# Editing a nanobody against a Montyvirus minor tail protein

A methionine sits on a helix of the minor tail protein from Montyvirus, offering its flexible, greasy side chain to a binder. Around it, this helical site mixes hydrophobic residues with charged ones, many of them acidic.

The target sequence: MIRTALMNVGKLFEDRNKRVLDLFEQRLIDLAVDSRAQLSTAEADMRDASRNSGSKVKIEKAMEEYEIRKATIKVVDGLIGDLNAIMQRVHLGG

The starting nanobody: EVQLLESGGGEVQPGGSLRLSCAASGFTFSSSNMSWYRQAPGKQREWVSTIYKNGYALYAESVKGRFTISRDNAKNTLYLQMSSLRAEDTAVYYCARPEGKSLLSIISGEGTVWGQGTLVTVKP

The two are predicted to dock like this:
Amino acid sequence: MIRTALMNVGKLFEDRNKRVLDLFEQRLIDLAVDSRAQLSTAEADMRDASRNSGSKVKIEKAMEEYEIRKATIKVVDGLIGDLNAIMQRVHLGG
Amino acid sequence: EVQLLESGGGEVQPGGSLRLSCAASGFTFSSSNMSWYRQAPGKQREWVSTIYKNGYALYAESVKGRFTISRDNAKNTLYLQMSSLRAEDTAVYYCARPEGKSLLSIISGEGTVWGQGTLVTVKP
């Protein structure tokens, strides 16, 4: 009875930790994809501003957005890569 | 009934390339994360790559930069483009739909639906 109850509490704690990790992983993956879509949009905005008599302000805003998205992608991809490497070591180490 | 059929395996020289395909049926392919695994003779099955339903791709460190996973949701087909192949890449390659969504579940392959496999042999 007590041993079974302790095992059940341990299982519940393990399950909650997995759900938290799943949400964090999903958020990182979603951000990576969203940032790439935003980068594509910023790149298109730079082309449109240049082609349509673009004001310096419009081009500068598009350039700033491009650099922000590029930096975000680098950070997020790095975090996902680090997490993947950790999980591979956890799997191999048991 | 979920069915996964791998093809495209064969013999190749070191440094060569192969493209594997996996025809999927019996589930909503476009809503699923999809993975490749491999098992070399005498070794445990290991995770190779996963492509998420949103298109994000992850790779085992041993194949990063050499393999490219892709999907065609219109054809319900998963691909693995392998290049710069090495002797240690020799294995039976399995297409899979992971049951779990966590990175650890995907890497471990627990509860995963497997294809029958396609043999890739890289000659020494």
């Amino acid at each position: 009875m007590i041993r079974t109850a302790l095992m059940n509490v341990g299982k519940l704690f393990e399950d909650r930790n997995k759900r938290v990790l799943d949400l964090f992983e999903q958020r990182l993956i979603d951000l990576a994809v969203d940032s790439r879509a935003q980068l594509s949009t910023a790149e298109a905005d730079m082309r449109d501003a240049s082609r349509n008599s673009g004001s310096k302000v419009k081009i500068e805003k598009a350039m700033e957005e491009y650099e922000i998205r590029k930096a975000t992608i680098k950070v997020v991809d790095g975090l996902i890569g680090d997490l993947n490497a950790i999980m591979q070591r956890v799997h191999l180490g048991g | 009934e979920v069915q996964l059929l791998e093809s495209g395996g064969g013999e190749v020289q070191p440094g060569g390339s192969l493209r594997l395909s996996c025809a999927a049926s019996g589930f909503t392919f476009s809503s699923s994360n999809m993975s490749w695994y491999r098992q070399a003779p005498g070794k445990q099955r290991e995770w190779v790559s996963t492509i998420y339903k949103n298109g994000y791709a992850l790779y085992a460190e041993s194949v990063k930069g050499r393999f490219t996973i892709s999907r065609d949701n219109a054809k319900n087909t998963l691909y693995l483009q392998m290049s710069s192949l090495r002797a240690e890449d020799t294995a039976v390659y399995y297409c899979a739909r992971p049951e779990g969504k966590s990175l650890l579940s995907i890497i471990s392959g627990e509860g995963t639906v497997w294809g029958q496999g396609t043999l890739v042999t890289v000659k020494p």

Every structure and binding outcome here is a prediction, with no measurement behind it. Residues are numbered sequentially along each chain, not by an antibody scheme.

At the start, the nanobody's CDR2 loop lies across target I29, A32, V33 and I80. Its CDR3 loop covers the methionine, M87, along with target L83, V90 and H91, while framework W47 rests against target N84 and Q88. Each trial edits the best nanobody so far, called the reference.

## Trial 1: Y56E

Compared with the reference, Y56E is predicted to bind worse. The CDR2 tyrosine touches target I29, A32, V33 and I80 and hydrogen-bonds to D77. With glutamate, no reliable pose emerges, plausibly because a negative charge suits neither that hydrophobic patch nor the aspartate.

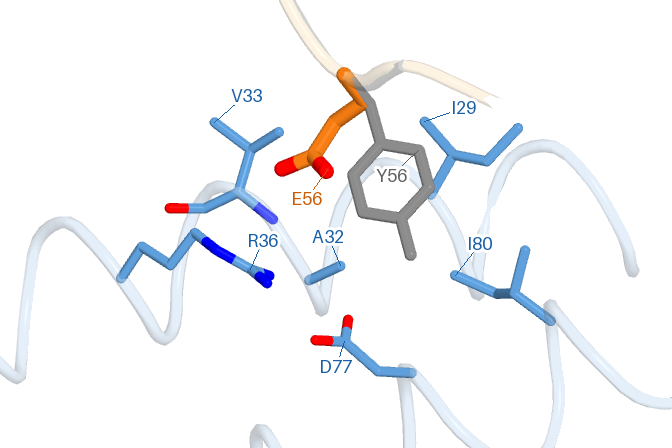
Y56E overlaid on the reference pose, with the old side chain gray, the new one orange and target residues, including I29, D77 and I80, blue. Dashes in these pictures mark polar contacts in a single prediction; the text follows the consensus of the predictions, so the two can differ.

## Trial 2: Y52N

With Y52N, binding is expected to decrease. Binder Y52 leans on target I29, and the asparagine variant cannot be placed with confidence. A small polar group probably covers the isoleucine less well than a ring.

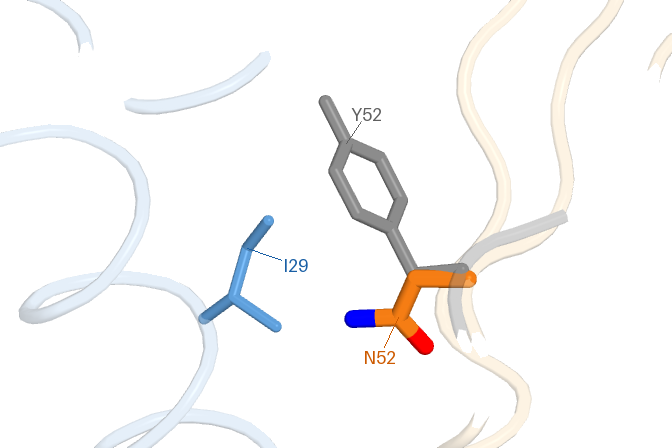
Y52N beside target I29.

## Trial 3: N54R

Consider N54R, which greatly improves predicted binding. The CDR2 asparagine hydrogen-bonds to target D30, whereas arginine forms salt bridges with both D30 and D34 and still touches V33. Its reach and positive charge seem well matched to two acids one helical turn apart. N54R is carried forward.

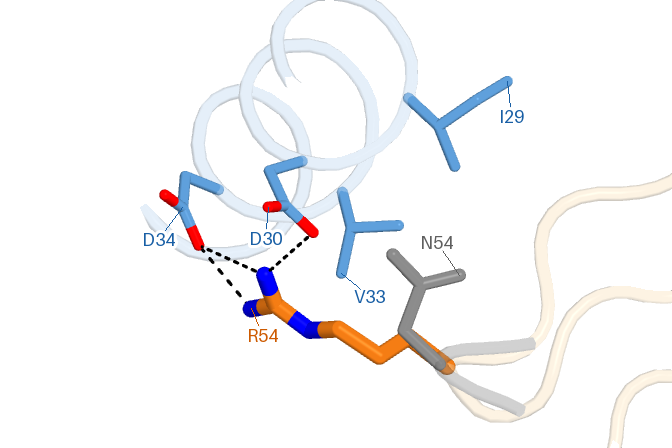
N54R with target D30, V33 and D34.

## Trial 4: S102Y

Set against the new reference, S102Y is predicted to bind worse. The CDR3 serine only grazes target K18, D22 and E25. Tyrosine hydrogen-bonds to target R19 and rests on D22, but binder L103 loses target L83. The added contacts may come at the expense of hydrophobic packing.

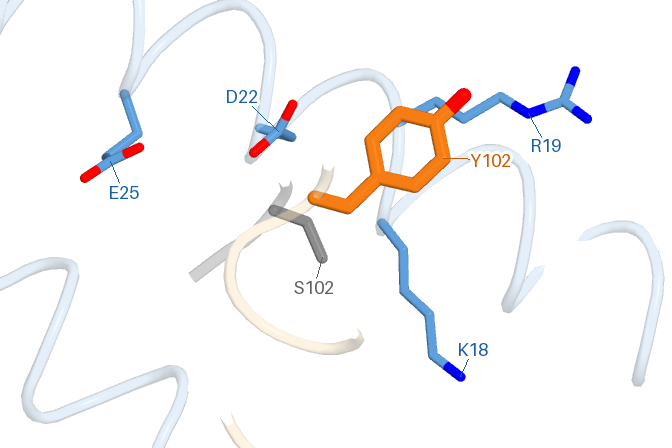
S102Y with target K18, R19, D22 and E25.

## Trial 5: Y56Q

With Y56Q, binding is expected to fall sharply. No dependable pose replaces the tyrosine's fit against target I29, A32, D77 and I80. Glutamine is neutral, so charge alone is unlikely to explain the earlier glutamate result.

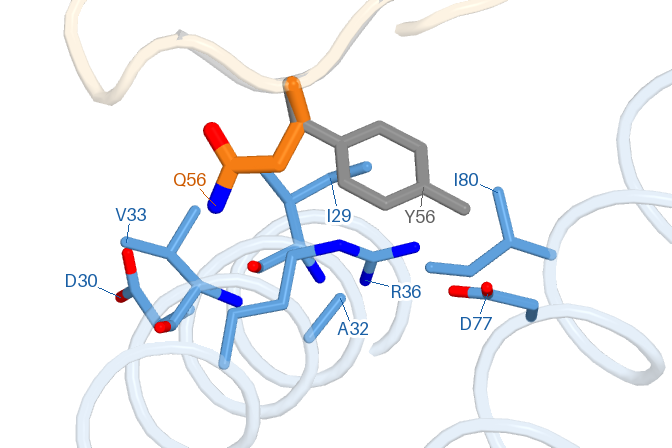
Y56Q overlaid on the reference pose, near target I29, A32, D77 and I80.

## Trial 6: S108K

Take S108K, which improves predicted binding. Serine at this CDR3 position hardly reaches target H91, while the longer lysine lies against it. That extra packing may account for the gain, and S108K joins the reference.

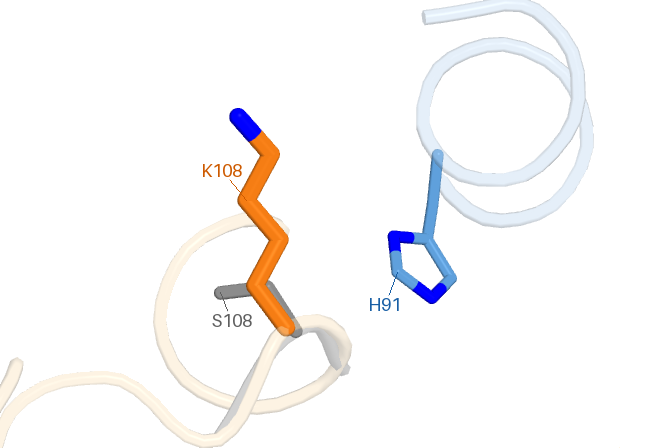
S108K beside target H91.

## Trial 7: I107V

Against the reference, the computed binding of I107V is weaker. The CDR3 isoleucine spans target M87, Q88 and H91. Valine, one carbon smaller, keeps the last two but loses the methionine, suggesting that reach matters here.

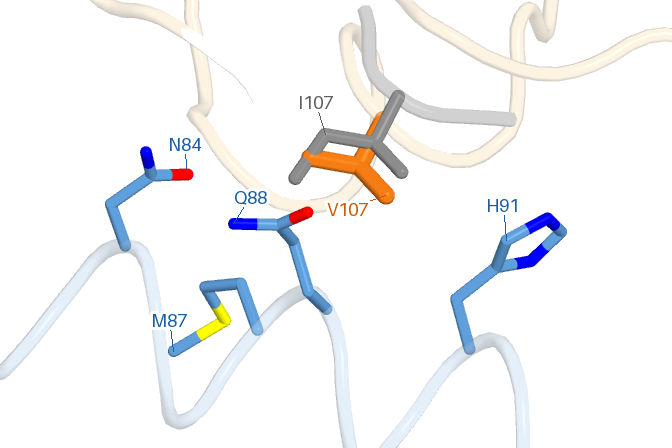
I107V with target M87, Q88 and H91.

## Trial 8: Y56K

Once Y56K is made, binding is expected to drop steeply. Lysine could in principle pair with target D77, the tyrosine's hydrogen-bond partner, but the variant finds no convincing pose. Opposite charge apparently cannot replace a ring against target I29, A32 and I80.

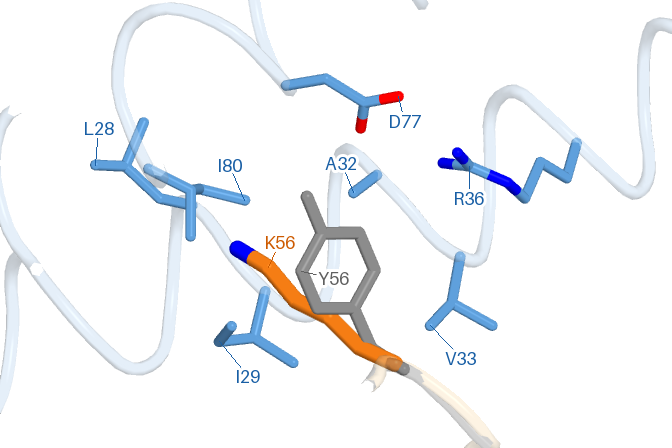
Y56K overlaid on the reference pose, near target I29, A32, D77 and I80.

## Trial 9: L103P

Consider L103P, which worsens predicted binding. Proline keeps the leucine's contacts with target L83 and M87, but it has no backbone NH, which probably explains the lost hydrogen bond to target E25. Despite some new contacts elsewhere, binder Y59 and E61 also lose their backbone bonds to target N84 and Q88.

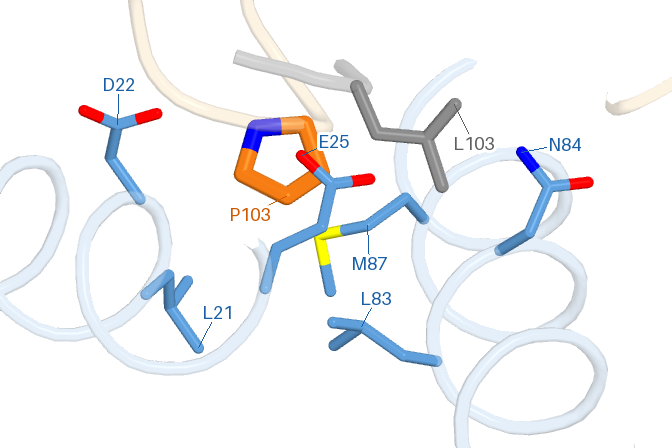
L103P with target L21, E25, L83 and M87.

## Trial 10: Y56W

Compared with the reference, Y56W is predicted to bind far worse. Tryptophan is aromatic too, yet it yields no trustworthy pose. Its larger ring system may not fit where tyrosine lies among target I29, A32, D77 and I80.

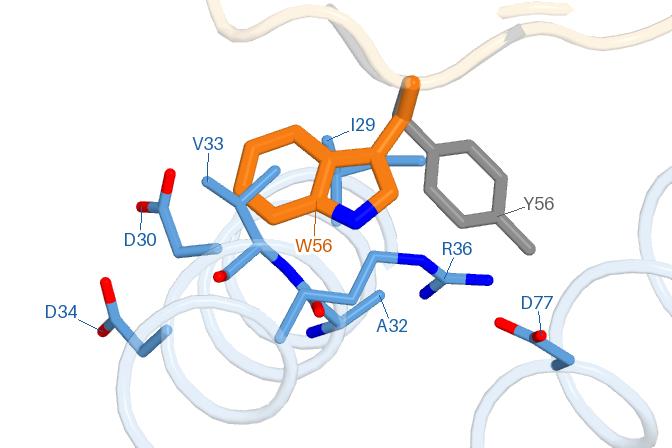
Y56W overlaid on the reference pose, near target I29, A32 and D77.

## Trial 11: S102Y

With S102Y, now on a reference carrying K108, binding is expected to decrease greatly. Tyrosine turns the serine's glancing touch on target D22 into packing, this time without a bond to R19. Binder L103 again loses target L83, suggesting that bulk at 102 disturbs its neighbour.

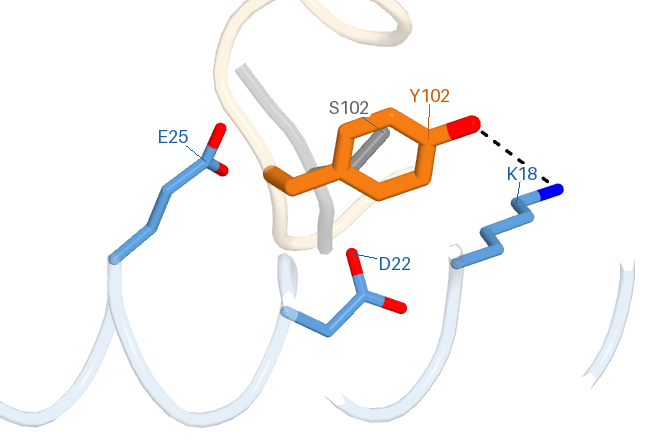
S102Y with target K18, D22 and E25.

## Trial 12: L103I and S105D

Take L103I with S105D, a pair that improves predicted binding. Isoleucine keeps the backbone bond to target E25 and the contacts with L83 and M87, while trading packing on N84 for E25. At binder position 105, where serine has no steady partner, aspartate forms a salt bridge with target K18, though it sits near the like-charged D22.

Binder K108 loses its packing against target H91, as does binder L58 against target I80. This trial cannot divide the credit between the edits, and both are carried forward.

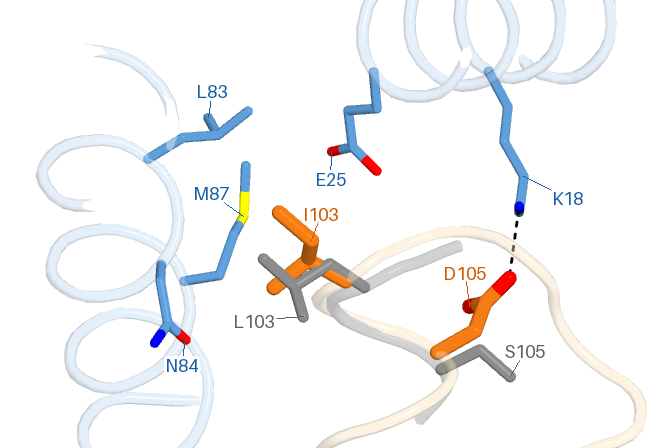
L103I and S105D with target K18, E25, L83 and M87.

## Trial 13: I103Q and I107S

Set against the new reference, I103Q with I107S is predicted to bind far worse. The two isoleucines share target M87 and between them cover L83, Q88 and H91. Their polar replacements leave the pose unresolved, probably because CDR3 loses much of its hydrophobic face, though neither edit is tested alone.

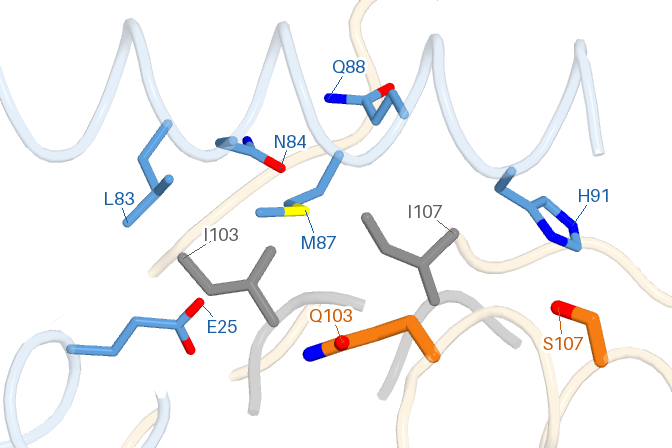
I103Q and I107S overlaid on the reference pose, near target L83, M87, Q88 and H91.

## Trial 14: I103L

With I103L, binding is expected to decrease. Leucine retains the backbone bond to target E25 and contact with M87, but touches N84 instead of packing against E25 and L83. Because binder D105 stays, this reversal isolates a preference for isoleucine in this setting, perhaps owing to its branching.

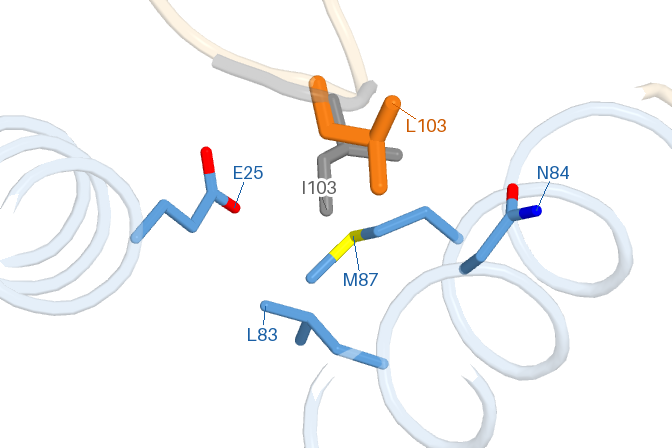
I103L with target E25, L83, N84 and M87.

## Trial 15: Y52R and K108R

For Y52R with K108R, computed binding is far weaker than the reference's. Beforehand, binder Y52 covers target I29 and binder K108 only brushes target H91. Afterwards, there is no reliable pose. Losing the ring is a plausible cause, given Y52N, but the two effects cannot be separated.

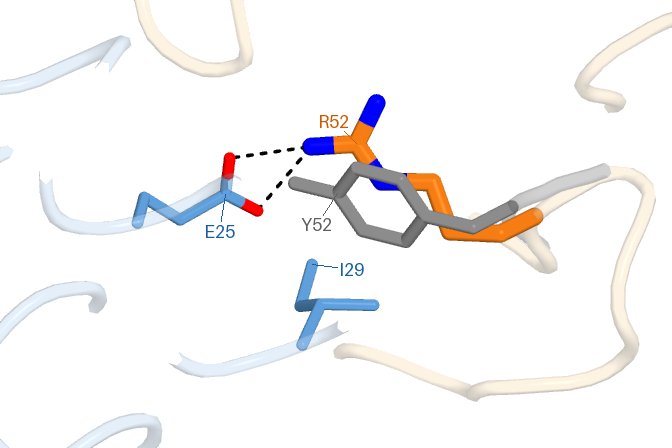
Y52R with target E25 and I29.

## Trial 16: R54T and D105S

Once R54T and D105S are made, binding is expected to fall sharply. Threonine still touches target V33 but loses the salt bridges to D30 and D34, while serine gives up the one to K18. Binder K108 regains target H91, apparently too little to offset the combined loss of charge pairing.

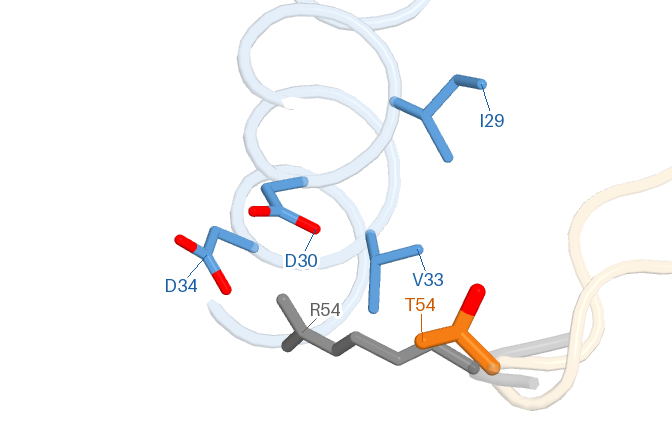
R54T with target D30, V33 and D34.

## Trial 17: Y56T

Consider Y56T, which greatly worsens predicted binding. The variant cannot be placed confidently. Threonine is probably too short to cover target I29, A32 and I80 and reach D77 as tyrosine does.

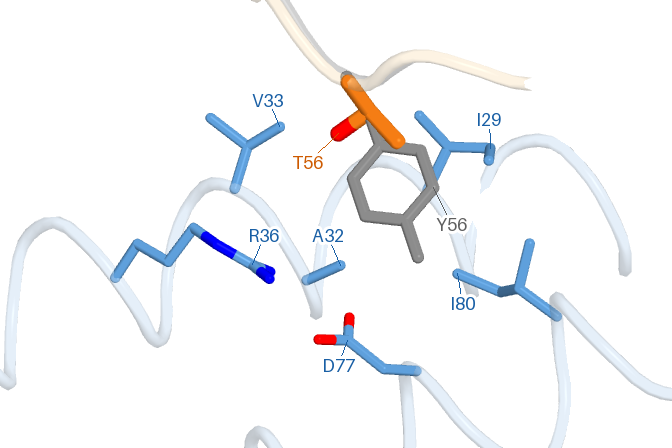
Y56T overlaid on the reference pose, near target I29, A32, D77 and I80.

## Trial 18: Y56F

Compared with the reference, Y56F is predicted to bind worse. Phenylalanine preserves packing against target I29, A32 and I80 and adds R36, but has no hydroxyl to bond with D77. This suggests that the ring holds the pose and the hydroxyl adds to the modelled binding.

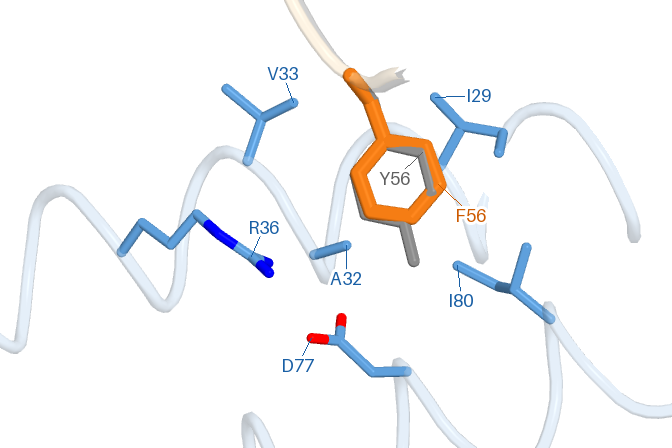
Y56F with target I29, A32, R36, D77 and I80.

## The final design

The best design comes from trial 12 and carries N54R, L103I, S105D and S108K. It is predicted to bind far better than the start, with moderate confidence in its modelled interface.

Its sequence: EVQLLESGGGEVQPGGSLRLSCAASGFTFSSSNMSWYRQAPGKQREWVSTIYKRGYALYAESVKGRFTISRDNAKNTLYLQMSSLRAEDTAVYYCARPEGKSILDIIKGEGTVWGQGTLVTVKP

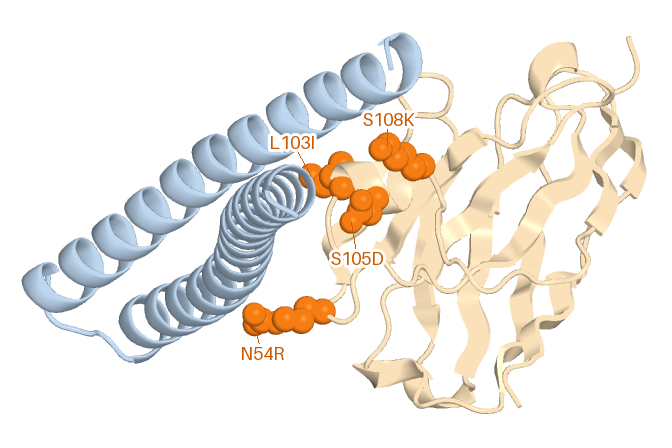
The final complex, with the target pale blue, the binder pale orange and side chains that differ from the start as orange spheres.

## What this target wants

In the binder's CDR2, the predictions favor tyrosine at 56, with its ring on a hydrophobic patch and its hydroxyl at target D77. They also favor tyrosine at 52 over target I29, and arginine at 54 to reach target D30 and D34.

In CDR3, they favor isoleucines at 103 and 107 around target M87. Aspartate at 105 pairs with target K18, though its contribution is never isolated, and lysine at 108 helps when introduced, though its contact later fades. Binder W47, Y59, E61 and L104 also make contacts but remain untested.

The predictions argue against replacing either tyrosine, putting a bulky ring at 102 or proline at 103, shortening 107, making the isoleucine pair polar, or stripping away the salt bridges.